Interviewer: The target is thioredoxin, with this sequence: MSEIILTEDNFDNEVLQSDVPVLVDFWAPWCGPCRVQGPIIEELAKDMAGKPAKIGKLNVDEHNAISTKYDILSIPTLGIFKGGQMVEQFVGVQAKDKLQAALEKHA

The starting minibinder is: DRFERLLRRVKREAKREFKRVVESARSEEELMERLERVRERLVERYGKGGSEEELMEMEHMFYSAMLIGRRLWRRLNQ

Backbone model:
Amino acid sequence: MSEIILTEDNFDNEVLQSDVPVLVDFWAPWCGPCRVQGPIIEELAKDMAGKPAKIGKLNVDEHNAISTKYDILSIPTLGIFKGGQMVEQFVGVQAKDKLQAALEKHA
Amino acid sequence: DRFERLLRRVKREAKREFKRVVESARSEEELMERLERVRERLVERYGKGGSEEELMEMEHMFYSAMLIGRRLWRRLNQ
Repeated sequence: MSEIILTEDNFDNEVLQSDVPVLVDFWAPWCGPCRVQGPIIEELAKDMAGKPAKIGKLNVDEHNAISTKYDILSIPTLGIFKGGQMVEQFVGVQAKDKLQAALEKHA
Repeated sequence: DRFERLLRRVKREAKREFKRVVESARSEEELMERLERVRERLVERYGKGGSEEELMEMEHMFYSAMLIGRRLWRRLNQ
């Protein structure tokens, strides 16, 4: 499973209406620590293949309306969405195992 | 502790410098170039001798401030 490229046009369908928890990586191309987080998210997506979870990335530089709606004030931020709401938020670079455990907690 | 005091000092200085850039930059490209120069200078000035964890925390603070500054600039220049 590869991560979903999230946009203003698909966020509602892919994230808010999802029947499984969705991890969203809020990032920007000019953000140094975001480049550290990216490979971790790619590896997590491979590990979660076939499991009841979705992994997506949202470029806050291109889709500011979404990041503003969820009050994203720092990057990278990892948000877990379930049932149409952000149910957990992690600020800064996060380890794969921590994110996996958080996804499983909300499954 | 010593790093927390340093980080608070750096944060105040970054806020002042970023504010000046946000208020004066004439394009998004200029904004990001000048914010990046402020970050580089302050990391060089205050980041010497820091642990990897301390430097990462300082960098995270800068990129968070840059996000906020970019949003503010866009609102002022819409």

Designer: None of these binders has been made or tested; all structures and binding effects are predictions.

Interviewer: The first design is L67->F/I68->L, in the binder's third helix. L67 rests against target W30, L73, S74 and I75, while I68 only grazes target L73. Does it gain binding?

Designer: Yes, it gains predicted binding and becomes the reference. F67 leaves target W30 but reaches V60 and I72, keeping its other partners, and L68 settles against target L73. Binder H60 also meets target G92. Fuller hydrophobic packing probably helps, though neither mutation can take sole credit.

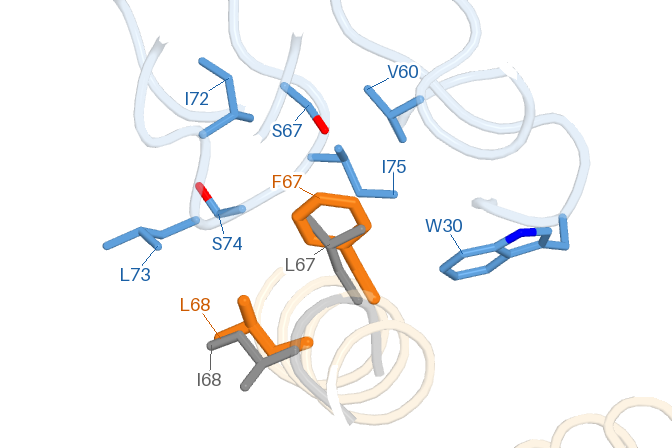
L67->F/I68->L, with old side chains gray, new ones orange, and target residues including W30, V60, I72 and L73 blue. Throughout, dashed lines are the polar contacts of just the one model drawn; the discussion ignores those that don't recur across predictions.

Interviewer: In M56->L/E59->M/Y63->W/F67->V, M56 touches target P33, E59 skims it, Y63 covers target W30 through P33, and F67 fills that hydrophobic patch. Upgrade or downgrade?

Designer: A large predicted downgrade. No reliable bound arrangement emerges, so there are no contacts to identify the culprit.

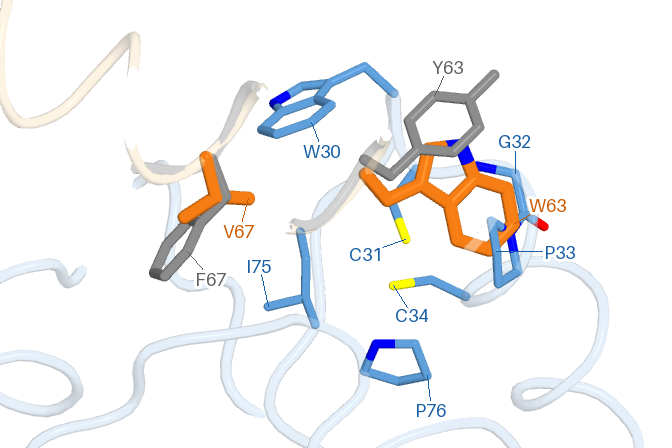
Y63->W/F67->V overlaid on the earlier pose, near target W30, P33 and I75.

Interviewer: Binder W73 has no lasting target contact. Is W73->Y favourable?

Designer: Yes, it is predicted to be favourable, and it carries forward. Y73 has no lasting contact either, but binder S64 gains a hydrogen bond to the backbone of target I75. The effect is presumably indirect.

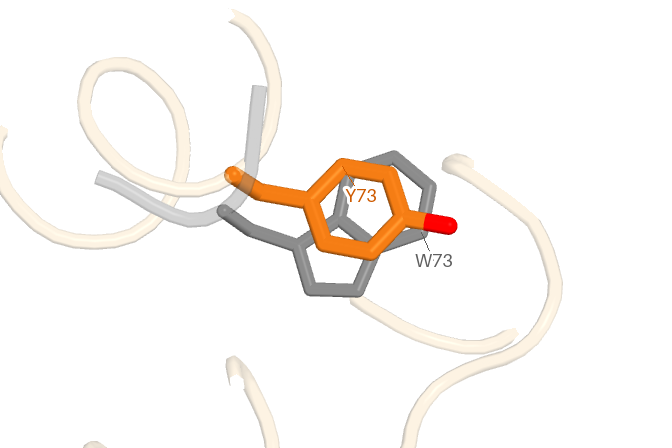
W73->Y, with no target residue close enough to draw.

Interviewer: Y63 lies across target W30, C31, G32 and P33. Does Y63->W alone gain binding?

Designer: No, it loses predicted binding. Tryptophan covers the same residues, and binder R70 picks up target W30, but binder M66 loses that partner and S64 loses its hydrogen bond. The larger ring may nudge the helix out of place.

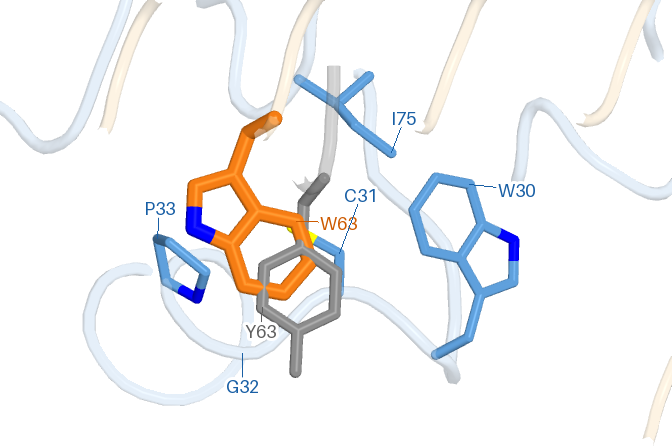
Y63->W beside target W30 through P33 and I75.

Interviewer: Binder L68 leans on target L73. Is L68->Y an upgrade or a downgrade?

Designer: A steep computed downgrade, with no dependable placement on the target. A bulky ring with a polar tip probably fits poorly where leucine meets leucine.

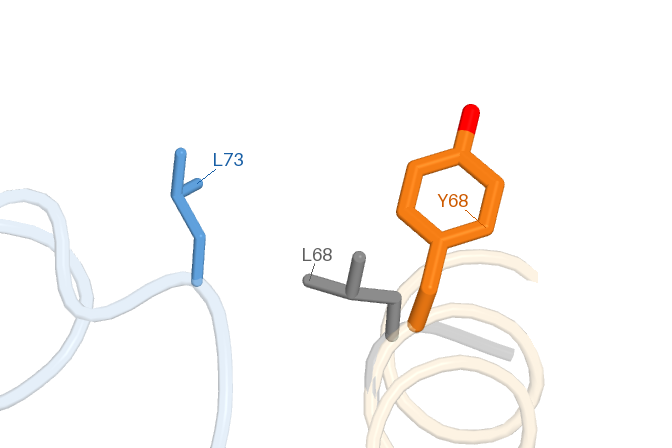
L68->Y beside target L73.

Interviewer: Take F67->I/R74->T. F67 touches target V60, I72, L73 and I75, and R74 hydrogen-bonds to the backbone of target D61. Is the pair favourable?

Designer: No, the prediction is strongly unfavourable, and the bound arrangement is uncertain. Both replacements are shorter and beta-branched, so either could lose reach or weaken the helix.

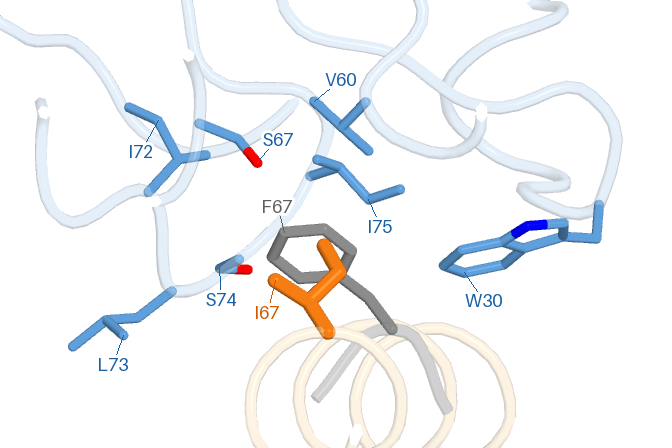
F67->I among target W30, V60, I72, L73 and I75.

Interviewer: In L68->F/R71->K, L68 contacts target L73, and R71 hydrogen-bonds to target N64, S67 and the I72 backbone. Is this a gain of binding?

Designer: No, a large predicted loss. F68 finds no stable partner, and K71 merely brushes target N64, S67, T68 and I72. Binder H60's contact and S64's hydrogen bond also disappear. Lysine may be unable to replace arginine's fan of hydrogen bonds, but the ring at 68 could matter too.

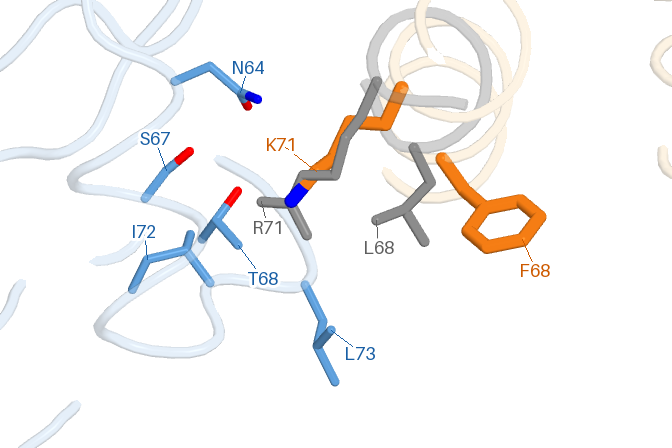
L68->F/R71->K near target N64, S67, T68, I72 and L73.

Interviewer: Next is A65->L/F67->L/L68->I/Y73->F. Binder A65 and Y73 lack steady target contacts, while F67 and L68 pack around target L73. Upgrade or downgrade?

Designer: A predicted downgrade. Binder positions 67 and 68 return to their starting residues and contacts, giving up target V60 and I72 and loosening on L73. S64's hydrogen bond goes too. Poorer packing is a plausible cause, though the four mutations aren't separated.

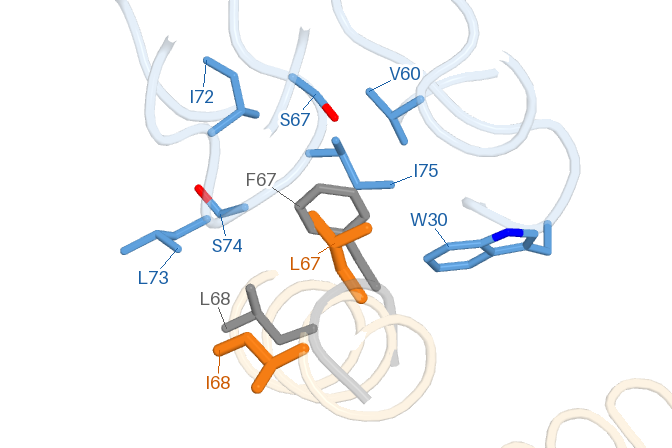
F67->L/L68->I near target W30, V60, I72 and L73.

Interviewer: Binder R70 sits against target D61 and forms a salt bridge with it. Is R70->K favourable?

Designer: Yes, strongly favourable in the prediction, and this becomes the reference. K70 keeps both the packing and the salt bridge, so the contacts don't explain the gain. Perhaps lysine's smaller charged tip fits more easily beside the aspartate.

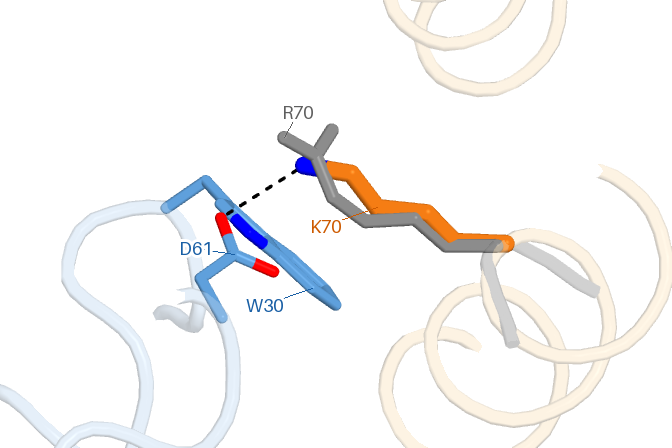
R70->K beside target W30 and D61.

Interviewer: Consider Y63->R/L68->E/R71->L/R74->Y. Y63 covers target W30 through P33, L68 meets target L73, and the arginines bond to the backbones of target I72 and D61. Does it gain binding?

Designer: No, predicted binding falls sharply, and no convincing complex forms. Putting charges on nonpolar surfaces and removing the arginines' hydrogen bonds could both contribute.

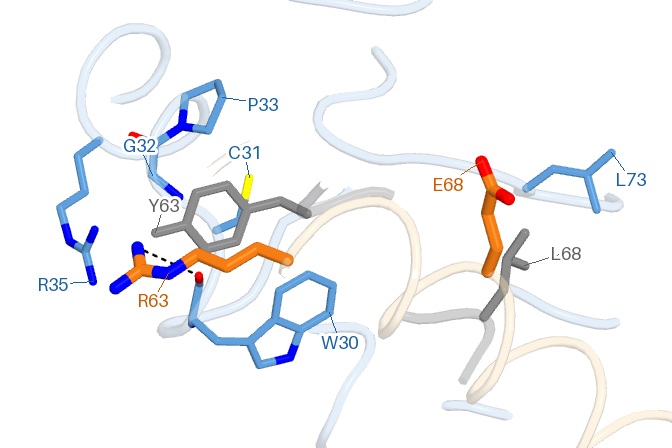
Y63->R/L68->E near target W30, P33, R35 and L73.

Interviewer: R34, in the binder's second helix, makes no persistent target contact. Is R34->E an upgrade or a downgrade?

Designer: Neither; a sideways move in predicted binding, so the reference keeps R34. Glutamate doesn't engage the target either, which may be why reversing the charge matters little.

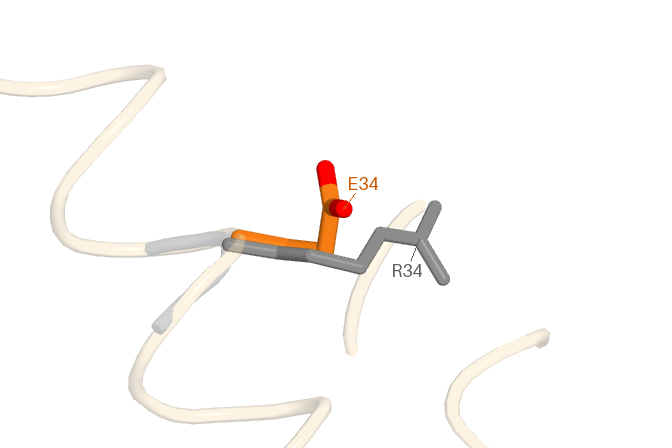
R34->E, with no target residue near enough to show.

Interviewer: Y63's ring spans target W30 through P33. Is Y63->S favourable?

Designer: No, it is computed to be unfavourable. Serine touches only target C31, although binder F67 now reaches target W30. With tryptophan also faring worse, tyrosine seems to offer enough surface to cover this stretch without disturbing its neighbours.

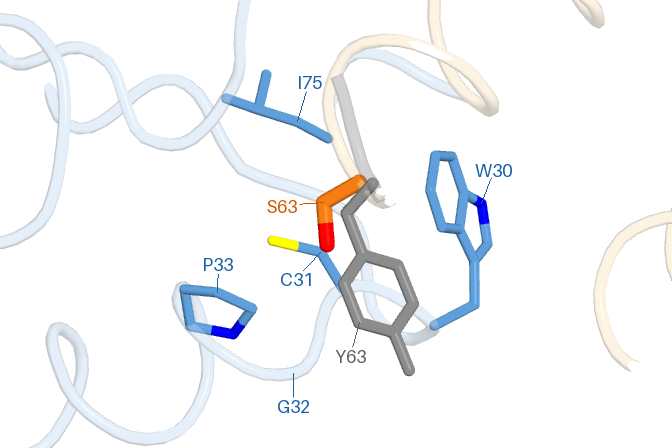
Y63->S beside target W30 through P33 and I75.

Interviewer: F67->L/K70->R restores two starting residues. F67 contacts target V60 and I72 through I75, and K70 pairs with target D61. Does it gain binding?

Designer: No, it loses much predicted binding. L67 touches only target W30 and L73, while R70 keeps the salt bridge and adds W30. Binder R71 gains hydrogen bonds, but M56 and L68 lose their packing and S64 its hydrogen bond. Undoing the lysine probably costs something, and the smaller residue at 67 may add to it.

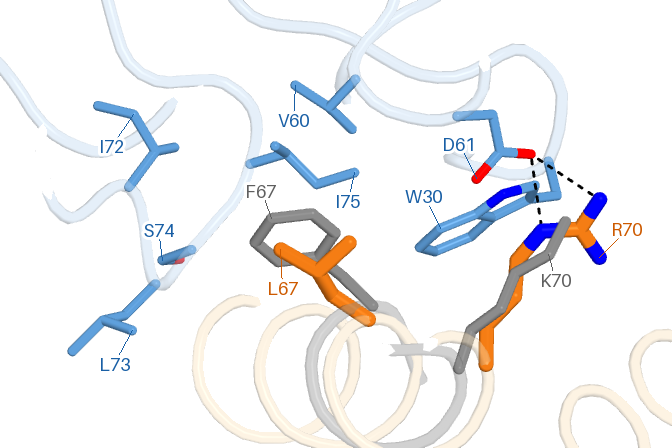
F67->L/K70->R near target W30, V60, D61 and L73.

Interviewer: In M32->I/Y63->W/K70->Y/R74->T, M32 in the second helix and Y63 both touch target W30, while K70 and R74 hold target D61. Upgrade or downgrade?

Designer: A major predicted downgrade, without a trustworthy pose. Tryptophan at 63 already fares worse alone, and removing both positive charges near target D61 may compound that.

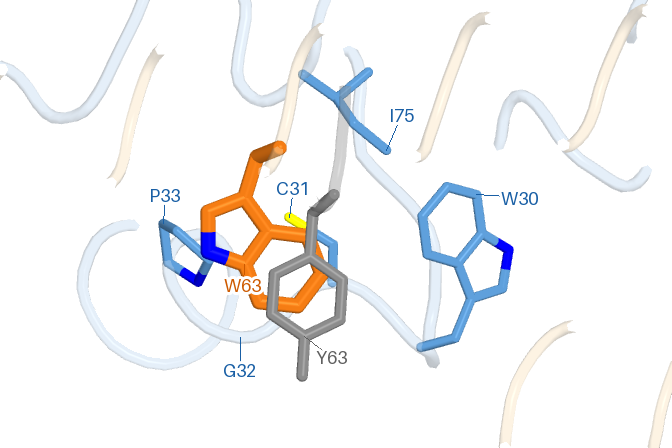
Y63->W near target W30, C31, G32, P33 and I75.

Interviewer: D1->S/E4->M/K19->M/G69->H changes the binder's N-terminus, first helix and third helix, all at positions without steady target contacts. Is it favourable?

Designer: Yes, it is predicted to be favourable, and all four carry forward. The new residues don't engage the target either, so contacts offer no explanation. Replacing flexible glycine might steady the binding helix, but no design isolates that.

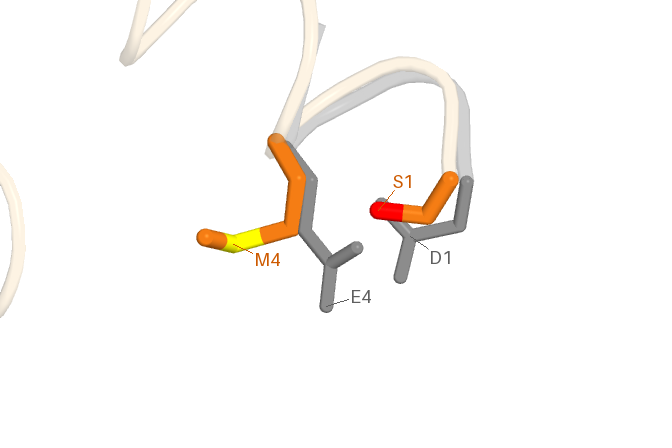
D1->S/E4->M, with no target residue close enough to appear.

Interviewer: Now E59->V/S64->L/R71->L/R74->N. E59 grazes target P33, while S64, R71 and R74 hydrogen-bond to the backbones of target I75, I72 and D61, respectively. Does it gain binding?

Designer: No, the expected loss is large, and the binder finds no clear placement. Leucine side chains cannot make those hydrogen bonds and asparagine may be too short, though their individual costs are unknown.

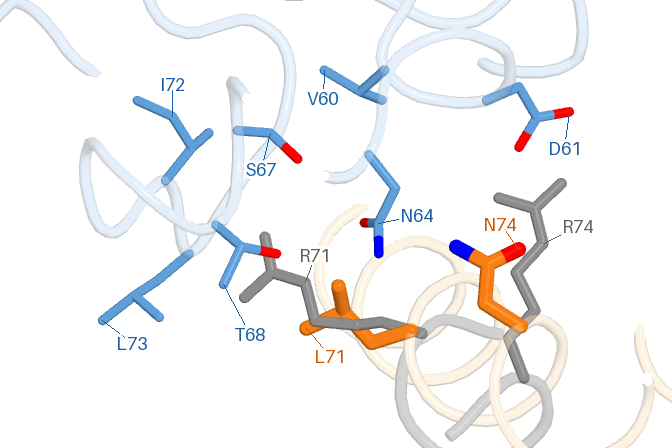
R71->L/R74->N overlaid on the earlier pose, near target D61, N64 and I72.

Interviewer: In M32->F/F67->N/L68->I/R74->Q, M32 touches target W30, F67 and L68 pack around target L73, and R74 bonds to target D61. Upgrade or downgrade?

Designer: A large modelled downgrade, with no reliable complex. Polar asparagine in the hydrophobic patch is a reasonable suspect, but the other mutations may share the blame.

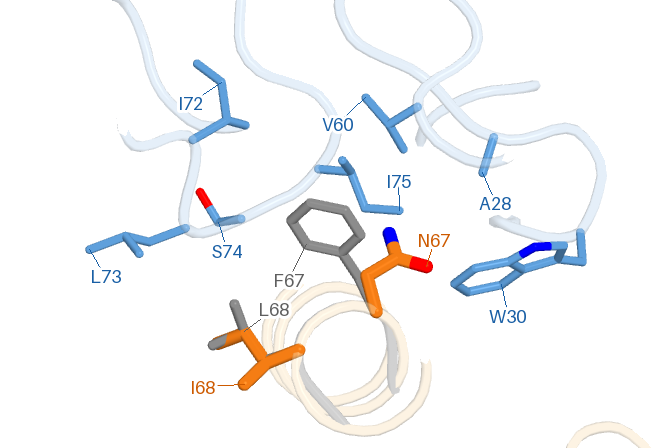
F67->N/L68->I overlaid on the earlier pose, near target W30, V60, I72, L73 and I75.

Interviewer: Which design is best overall?

Designer: The one carrying D1->S/E4->M/K19->M/L67->F/I68->L/G69->H/R70->K/W73->Y, which is predicted to bind far better than the start and has a confidently modelled interface.

Its sequence is: SRFMRLLRRVKREAKREFMRVVESARSEEELMERLERVRERLVERYGKGGSEEELMEMEHMFYSAMFLHKRLYRRLNQ

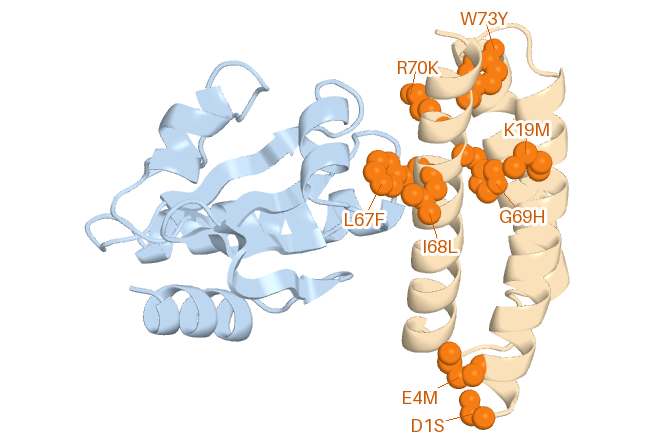
The final complex, with the target pale blue, the binder pale orange, and side chains that differ from the start as orange spheres.

Interviewer: What does thioredoxin want from a binder?

Designer: The predictions favour a helix with closely fitted hydrophobic side chains: phenylalanine at 67 against target V60, I72, L73 and I75, leucine at 68 against target L73, and tyrosine at 63 across target W30 through P33. Binder M32 and M66 add packing on target W30, M56 on target P33, and H60 on target G92.

Around that core, they favour lysine at 70 for the salt bridge to target D61, with serine at 64 and arginines at 71 and 74 hydrogen-bonding to the target's backbone.

They disfavour tryptophan or serine at 63 and tyrosine at 68. Designs that shrink F67 or replace R71 or R74 also fare worse, though always alongside other mutations. Even keeping the charge is no guarantee of equivalence: at 70, lysine is strongly preferred to arginine despite making the same salt bridge.